# Exploring a nanobody interface with a bacterial mRNA interferase

Target, a bacterial mRNA interferase: MERGEIWYAVWPADPGKKERPVLIVSNAYRNRAKNLLDVVVVKLTGLHRTDNNVKPVNANEDVVIKLKKDTIIRCGSLYTIEKAMLKSNKGRLSNTVMKDVDEKLRNVLSL

Starting nanobody, numbered sequentially like the target: EVQLVESGGGLVQAGGSLRLSCVASGIGFMRFVLAWYRQPPGNERDWVATIYNGGTSYADSVKGRFTVSRDNAKNTLYLQMNSLEPEDTATYYCWDYNRQIWGQGTLVTVSS

All structures here are computed, and each outcome comes from comparing predicted interfaces rather than from measurement.

## F to Y at position 32, N to E at position 98

The binder's F32 has no steady contact, while N98 hydrogen-bonds to the backbone of target V57. What do an added hydroxyl and a negative charge do?

Result: A large predicted loss. The variant has no reliable placement on the target, so contacts cannot show which substitution is responsible.

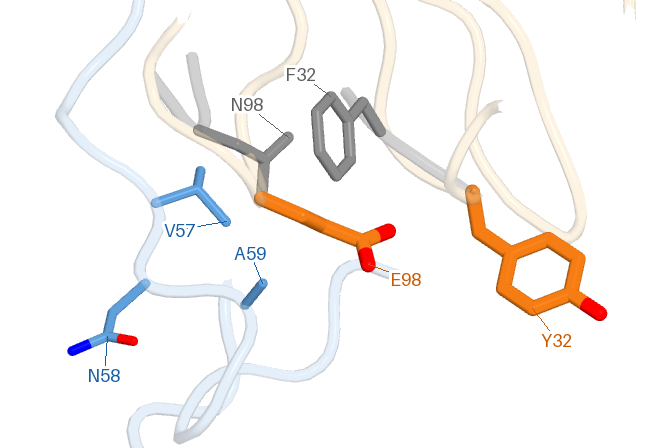
Substitutions at 32 and 98 near target V57, N58 and A59, with old side chains gray, new ones orange and target residues blue. Here and below, any dashes link polar atoms that lie close in one sampled model; the text counts only contacts that most of the models share.

## S to T at position 57, Y to N at position 97

Binder S57 hydrogen-bonds to target D70. Binder Y97 packs against target L47 and V57, and bonds to H48 and the V57 backbone. How do a branched hydroxyl side chain and a small amide compare?

Result: The modelled interface improves, making this the running best. T57 rests against target D70, while N97 touches target V54 and bonds to the K55 backbone.

Binder Y37 and T50 gain hydrogen bonds to the target's V54 backbone and H48, respectively, and binder W47 reaches target N52. Binder W95, N98 and Q100 lose contacts. Removing the ring may let the nanobody settle differently, though neither substitution is tested alone.

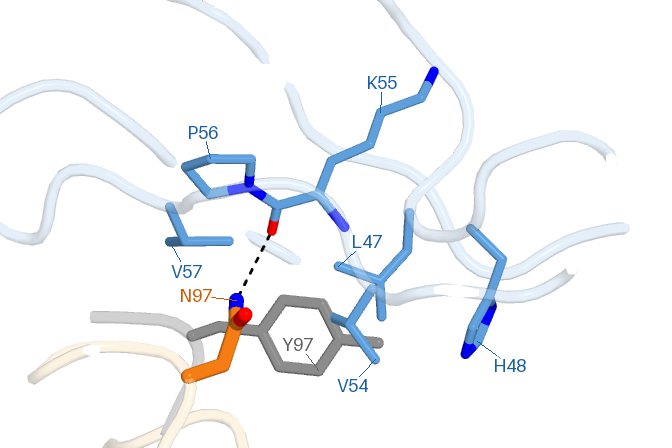
Y to N at position 97, beside target L47, H48 and V54 to V57.

## F to S at position 29, F to Y at position 32

Neither binder phenylalanine touches the target steadily. Can changing them matter?

Result: Predicted binding is stronger, and both substitutions carry forward. S29 makes no steady contact, but Y32 packs against target V57, A59 and V64 and hydrogen-bonds to the D62 and V64 backbones. Binder N97 and N98 gain bonds to the target backbone at V57 and A59, respectively, although N97 leaves target V54.

Tyrosine plausibly suits this mix of nonpolar side chains and exposed backbone. It also appeared in the first variant, so its value may depend on the surrounding residues.

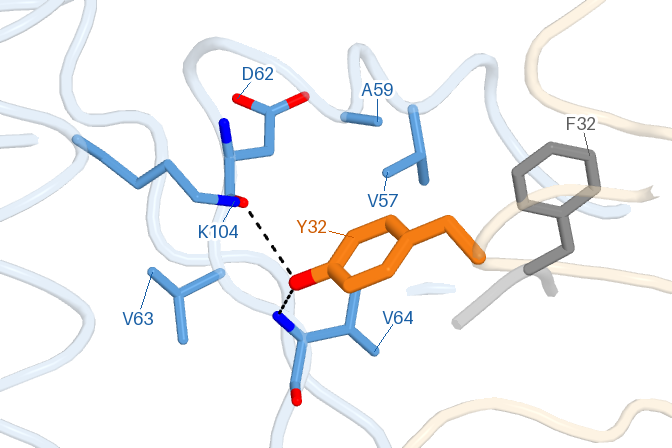
F to Y at position 32, near target V57, A59, D62 and V64.

## Y to G at position 32, N to F at position 97

Binder Y32 covers the target's V57, A59 and V64 patch, and N97 bonds to the target backbone at K55 and V57. What if one site loses a ring and the other gains one?

Result: The modelled interface deteriorates sharply, leaving no dependable arrangement. Glycine offers no side chain for packing and phenylalanine no polar group, so either could be costly.

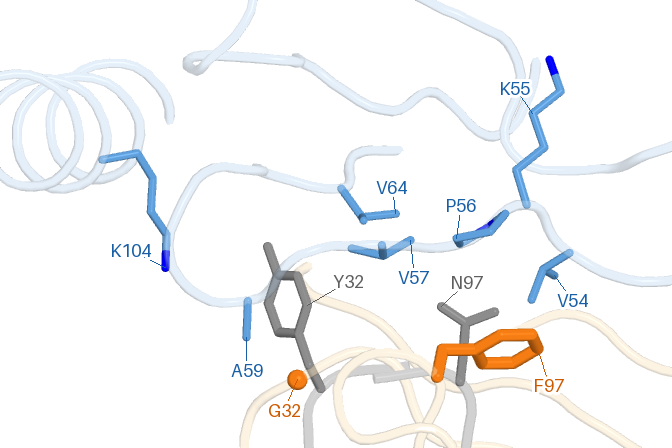
Substitutions at 32 and 97, near target K55, V57, A59 and V64.

## N to F at position 98, Q to I at position 100

Binder N98 bonds to the backbone of target A59, and Q100 only grazes target P56. Would hydrophobic side chains suit this edge?

Result: The pair is predicted to be very harmful, and the docking becomes uncertain. With so few contacts at stake, the cause is unclear.

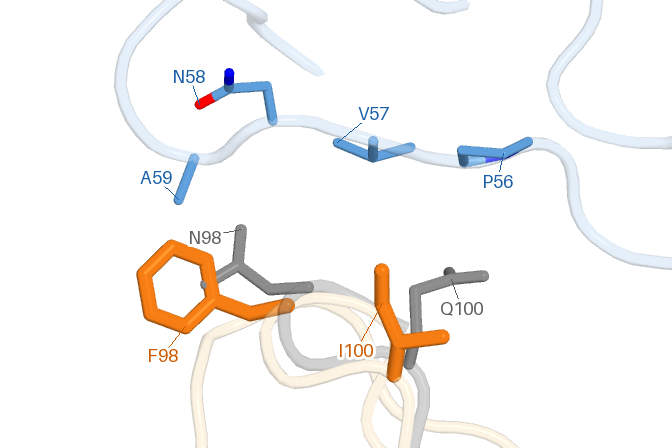
Substitutions at 98 and 100, overlaid on the earlier pose near target P56 to A59.

## Y to R at position 32, Y to I at position 52

Binder Y32 sits on the target's V57, A59 and V64 patch. Binder Y52 packs against target L47, V64, I65 and D70, also hydrogen-bonding to D70. Can other shapes replace these rings?

Result: Predicted binding is far weaker, with no convincing complex. Arginine brings charge to a largely nonpolar patch, and isoleucine cannot bond to D70 through its side chain; both may contribute.

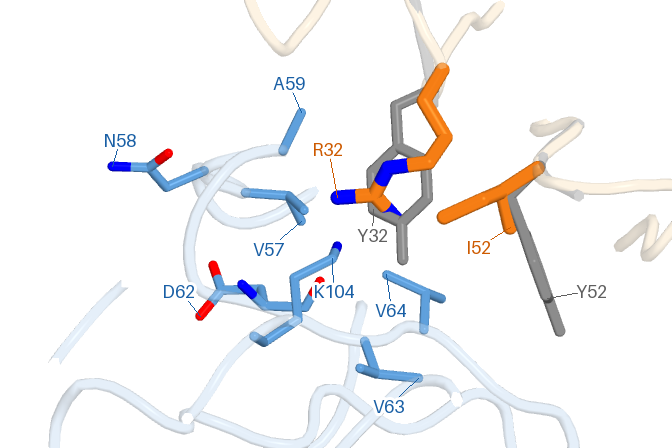
Substitutions at 32 and 52, overlaid on the earlier pose near target V57, A59, D62 and V64.

## V to F at position 33, T to V at position 50

Binder V33 touches target V57, and T50 hydrogen-bonds to target H48. How does a more hydrophobic pair fare?

Result: The prediction shows a large loss and no settled binding position. Valine keeps threonine's shape but lacks its hydroxyl, while phenylalanine may crowd the interface.

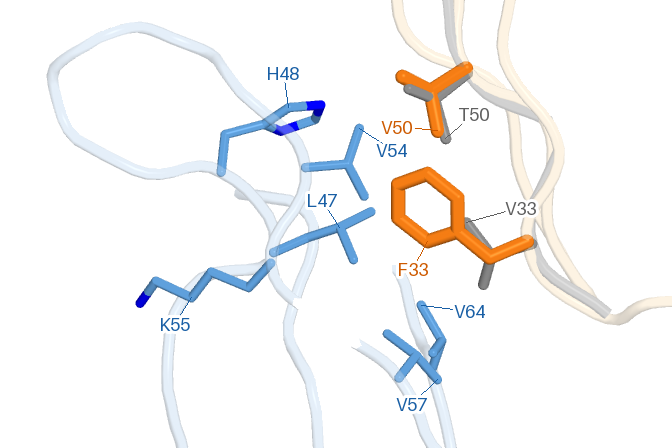
Substitutions at 33 and 50, overlaid on the earlier pose near target H48, V54 and V57.

## V to L at position 33, Y to R at position 52, N to Y at position 53

Binder V33 meets target V57, Y52 spans target L47, V64, I65 and D70, and binder N53 has no steady partner. Is there room for longer side chains?

Result: The modelled interaction gets much weaker, and its geometry is unresolved. Arginine could pair with D70 in principle, but may replace the ring's packing poorly.

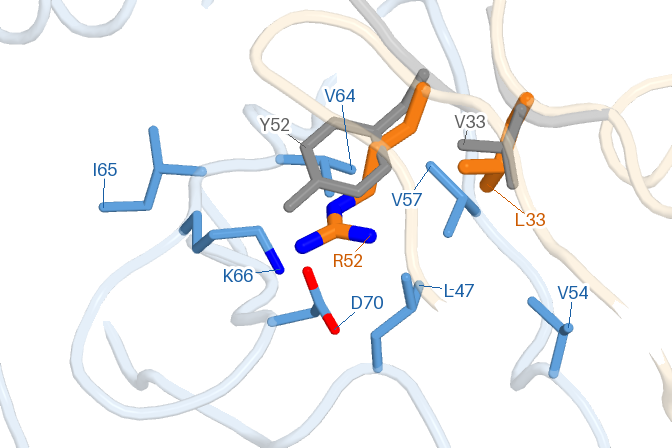
Substitutions at 33 and 52, overlaid on the earlier pose near target V57, V64 and D70.

## Y to E at position 52, Q to K at position 100

Binder Y52 packs and bonds at target D70, whereas Q100 just brushes target P56. What happens when both become charged?

Result: A large predicted loss, without a trustworthy docking. Glutamate would put a negative charge near D70, making repulsion one plausible cause.

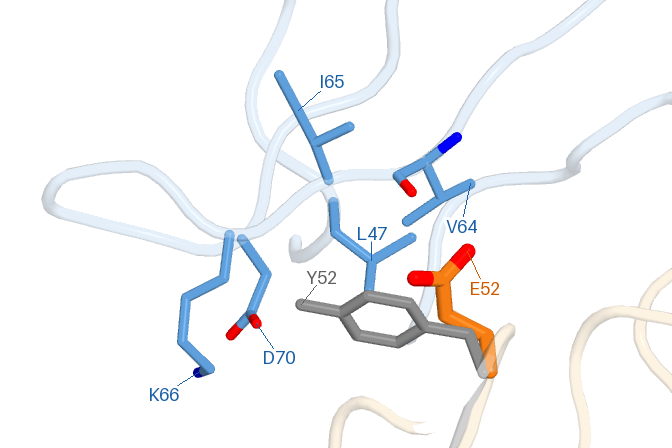
Y to E at position 52, overlaid on the earlier pose near target L47, V64 and D70.

## Y to M at position 52, T to E at position 56, N to W at position 97

Binder Y52 bonds to target D70, the T56 backbone to target K66, and N97 to the target's K55 and V57 backbone. Can these sites take different chemistry?

Result: The modelled interface deteriorates greatly, and no clear complex emerges. Methionine lacks the hydroxyl and tryptophan is far bulkier than asparagine, but the three effects cannot be separated.

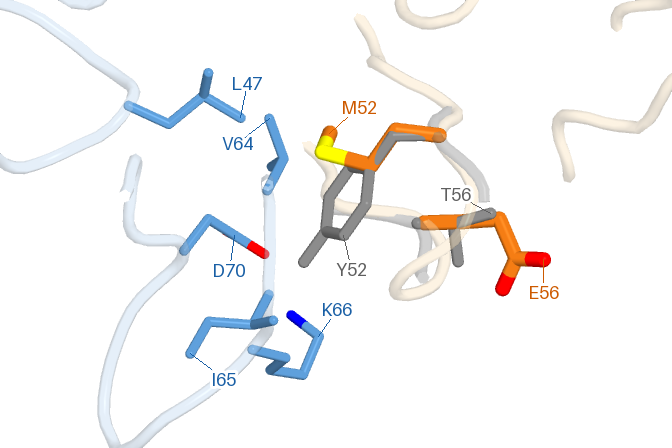
Substitutions at 52 and 56, overlaid on the earlier pose near target V64, K66 and D70.

## Y to H at position 32, V to L at position 33, T to K at position 57

Binder Y32 and V33 both touch target V57, while binder T57 contacts target H48 and bonds to D70. How do a smaller ring and two longer side chains compare?

Result: Together they are predicted to be strongly harmful, leaving the nanobody's placement in doubt. Histidine may cover the nonpolar patch less well, and lysine may be too long despite complementing D70's charge.

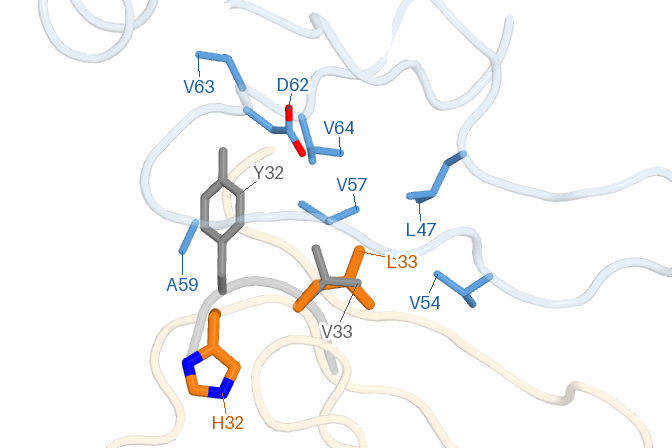
Substitutions at 32 and 33, overlaid on the earlier pose near target V57, A59 and V64.

## M to L at position 30, R to S at position 31, N to E at position 98

Binder M30 and R31 lack steady contacts, and N98 bonds to the backbone of target A59. What follows from shifting these loops toward negative charge?

Result: A predicted gain, and this variant becomes the running best. L30 and S31 have no steady partners, and E98 only skims target V57 and A59, so contacts do not explain it. E98 also featured in the first variant, another hint that context matters.

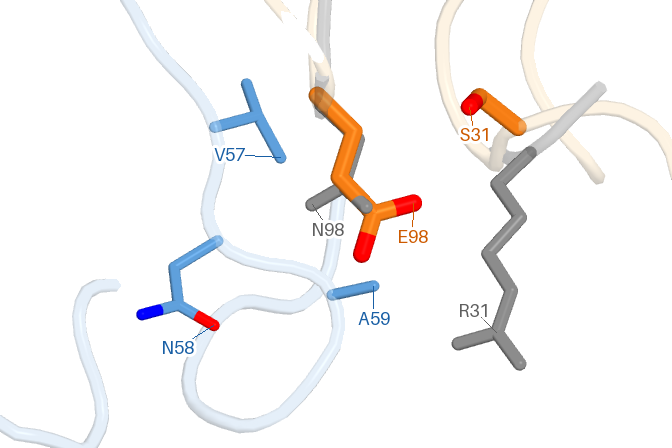
Substitutions at 31 and 98, near target V57, N58 and A59.

## T to A at position 50, Y to P at position 52, T to S at position 56

Binder T50 bonds to target H48, Y52 to target D70 and the K66 backbone, and T56 to K66 through its own backbone. Are smaller residues enough?

Result: Predicted binding is much weaker, with no stable placement. Two hydrogen-bonding hydroxyls disappear, and proline may also distort the loop.

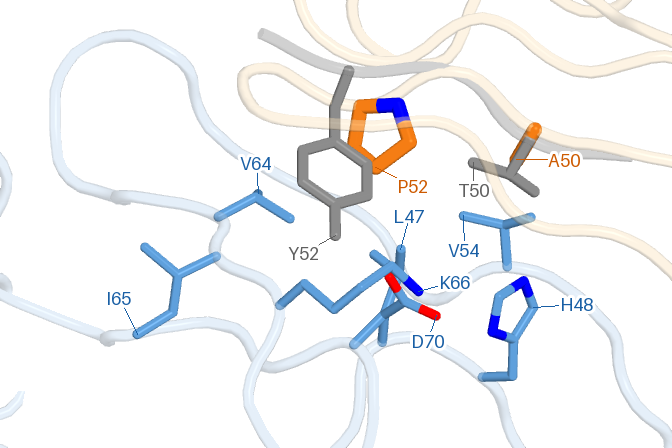
Substitutions at 50 and 52, overlaid on the earlier pose near target H48, K66 and D70.

## Y to H at position 52, N to F at position 97, Q to Y at position 100

Binder Y52 reaches target K66 and D70, N97 bonds to the target's K55 and V57 backbone, and Q100 grazes target P56. How does this set of rings fare?

Result: The modelled interaction weakens drastically, giving no credible arrangement. Histidine may fall short of tyrosine's partners, and phenylalanine lacks asparagine's amide.

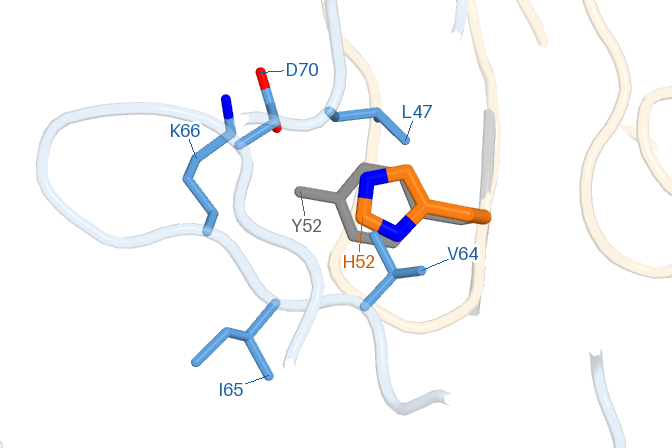
Y to H at position 52, overlaid on the earlier pose near target V64, K66 and D70.

## T to F at position 50, T to I at position 56

Binder T50 bonds to target H48, and the T56 backbone to target K66. Can nonpolar residues stand in?

Result: The predicted loss is large and the docking uncertain. Isoleucine could keep a backbone bond, so suspicion falls more on the bulk and missing hydroxyl at 50.

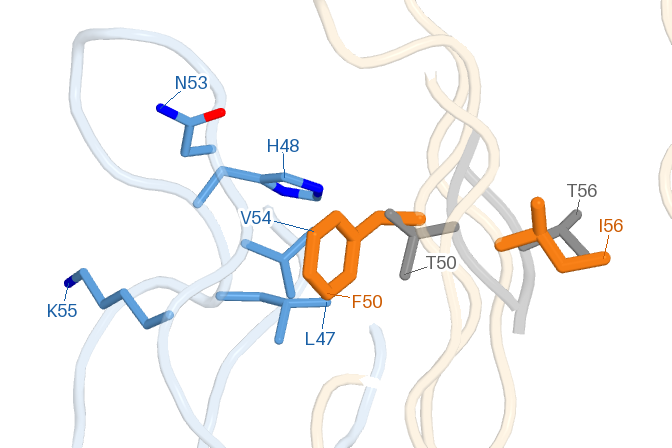
Substitutions at 50 and 56, overlaid on the earlier pose near target L47, H48 and V54.

## V to T at position 33, Y to R at position 52

Binder V33 rests on target V57, and Y52 on target L47, V64, I65 and D70. What does added polarity do?

Result: The modelled interface deteriorates severely, with no well-defined complex. Both substitutions probably make poorer partners for the target's hydrophobic side chains.

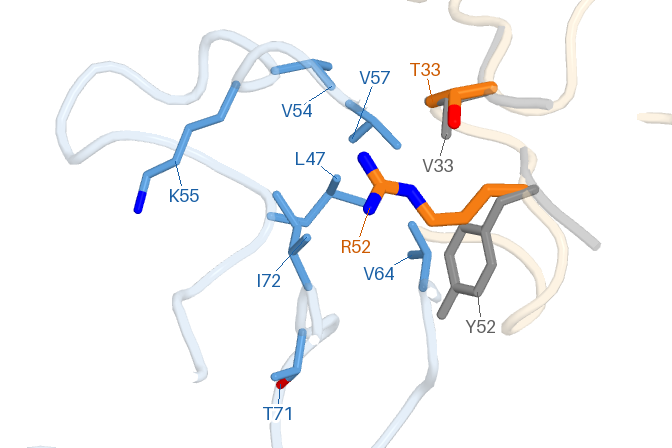
Substitutions at 33 and 52, overlaid on the earlier pose near target L47, V57 and V64.

## Y to D at position 52, T to R at position 57

Binder Y52 and T57 both hydrogen-bond to target D70. Can opposite charges take their places?

Result: A large predicted loss follows, with no reliable fit. Aspartate gives up the ring and may repel D70, which arginine apparently cannot offset.

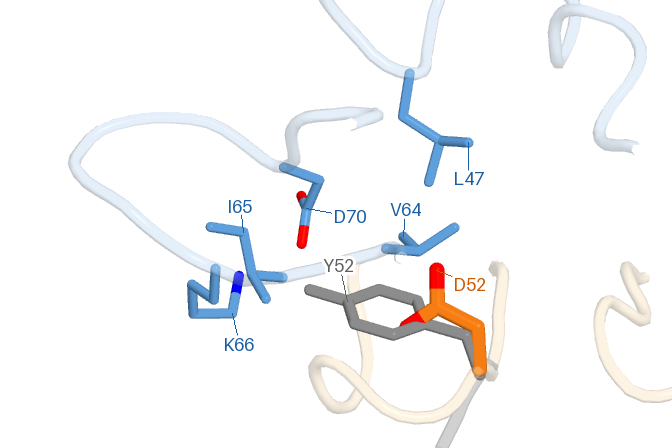
Y to D at position 52, overlaid on the earlier pose near target V64, K66 and D70.

## Y to R at position 52, N to Y at position 97

Binder Y52 bonds to target K66 and D70, and N97 to the target's K55 and V57 backbone. What if arginine accompanies the original tyrosine at 97?

Result: Predicted binding is far weaker, and the orientation is undetermined. Y97 was compatible with docking in the starting design, which points toward position 52, though the surroundings have since changed.

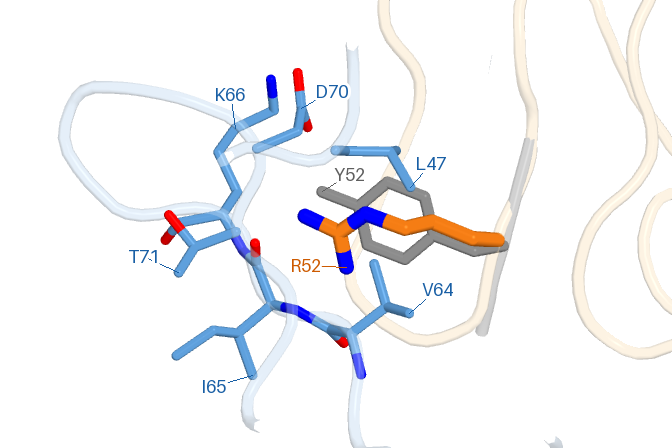
Y to R at position 52, overlaid on the earlier pose near target V64, K66 and D70.

## What this target wants from a binder

The overall best carries S29, L30, S31, Y32, T57, N97 and E98. Its modelled interface is far better than the starting one, and is predicted with moderate confidence.

Final nanobody: EVQLVESGGGLVQAGGSLRLSCVASGIGSLSYVLAWYRQPPGNERDWVATIYNGGTTYADSVKGRFTVSRDNAKNTLYLQMNSLEPEDTATYYCWDNERQIWGQGTLVTVSS

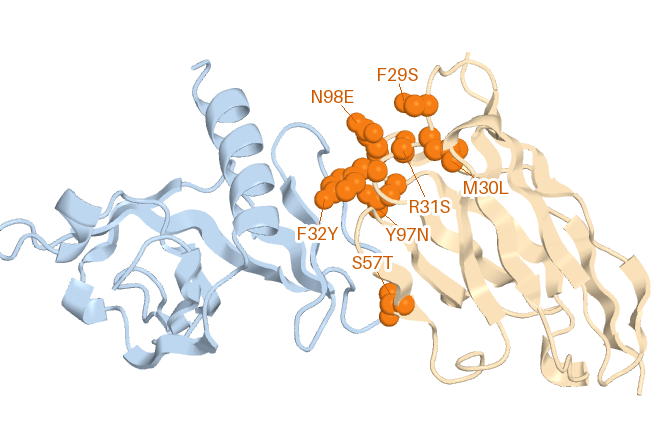
The final complex, with the target pale blue, the binder pale orange and changed side chains as orange spheres.

The predictions favor tyrosines at binder positions 32 and 52, combining packing with hydrogen bonds. Y32 covers target V57, A59 and V64, while Y52 spans target L47, V64, I65 and D70.

Around them, the predictions favor compact binder residues: V33 against target V57, T50 bonding to target H48, T57 to target D70, and N97 to the target's K55 and V57 backbone. The binder's T56 backbone and framework residues Y37 and W47 complete the interface.

They argue against replacing either central tyrosine, removing the hydroxyl at 50, or adding bulk at 33, 57 or 97. Every variant that replaces Y52 suffers a large predicted loss. Substitutions always come in groups, however, so these preferences remain inferences.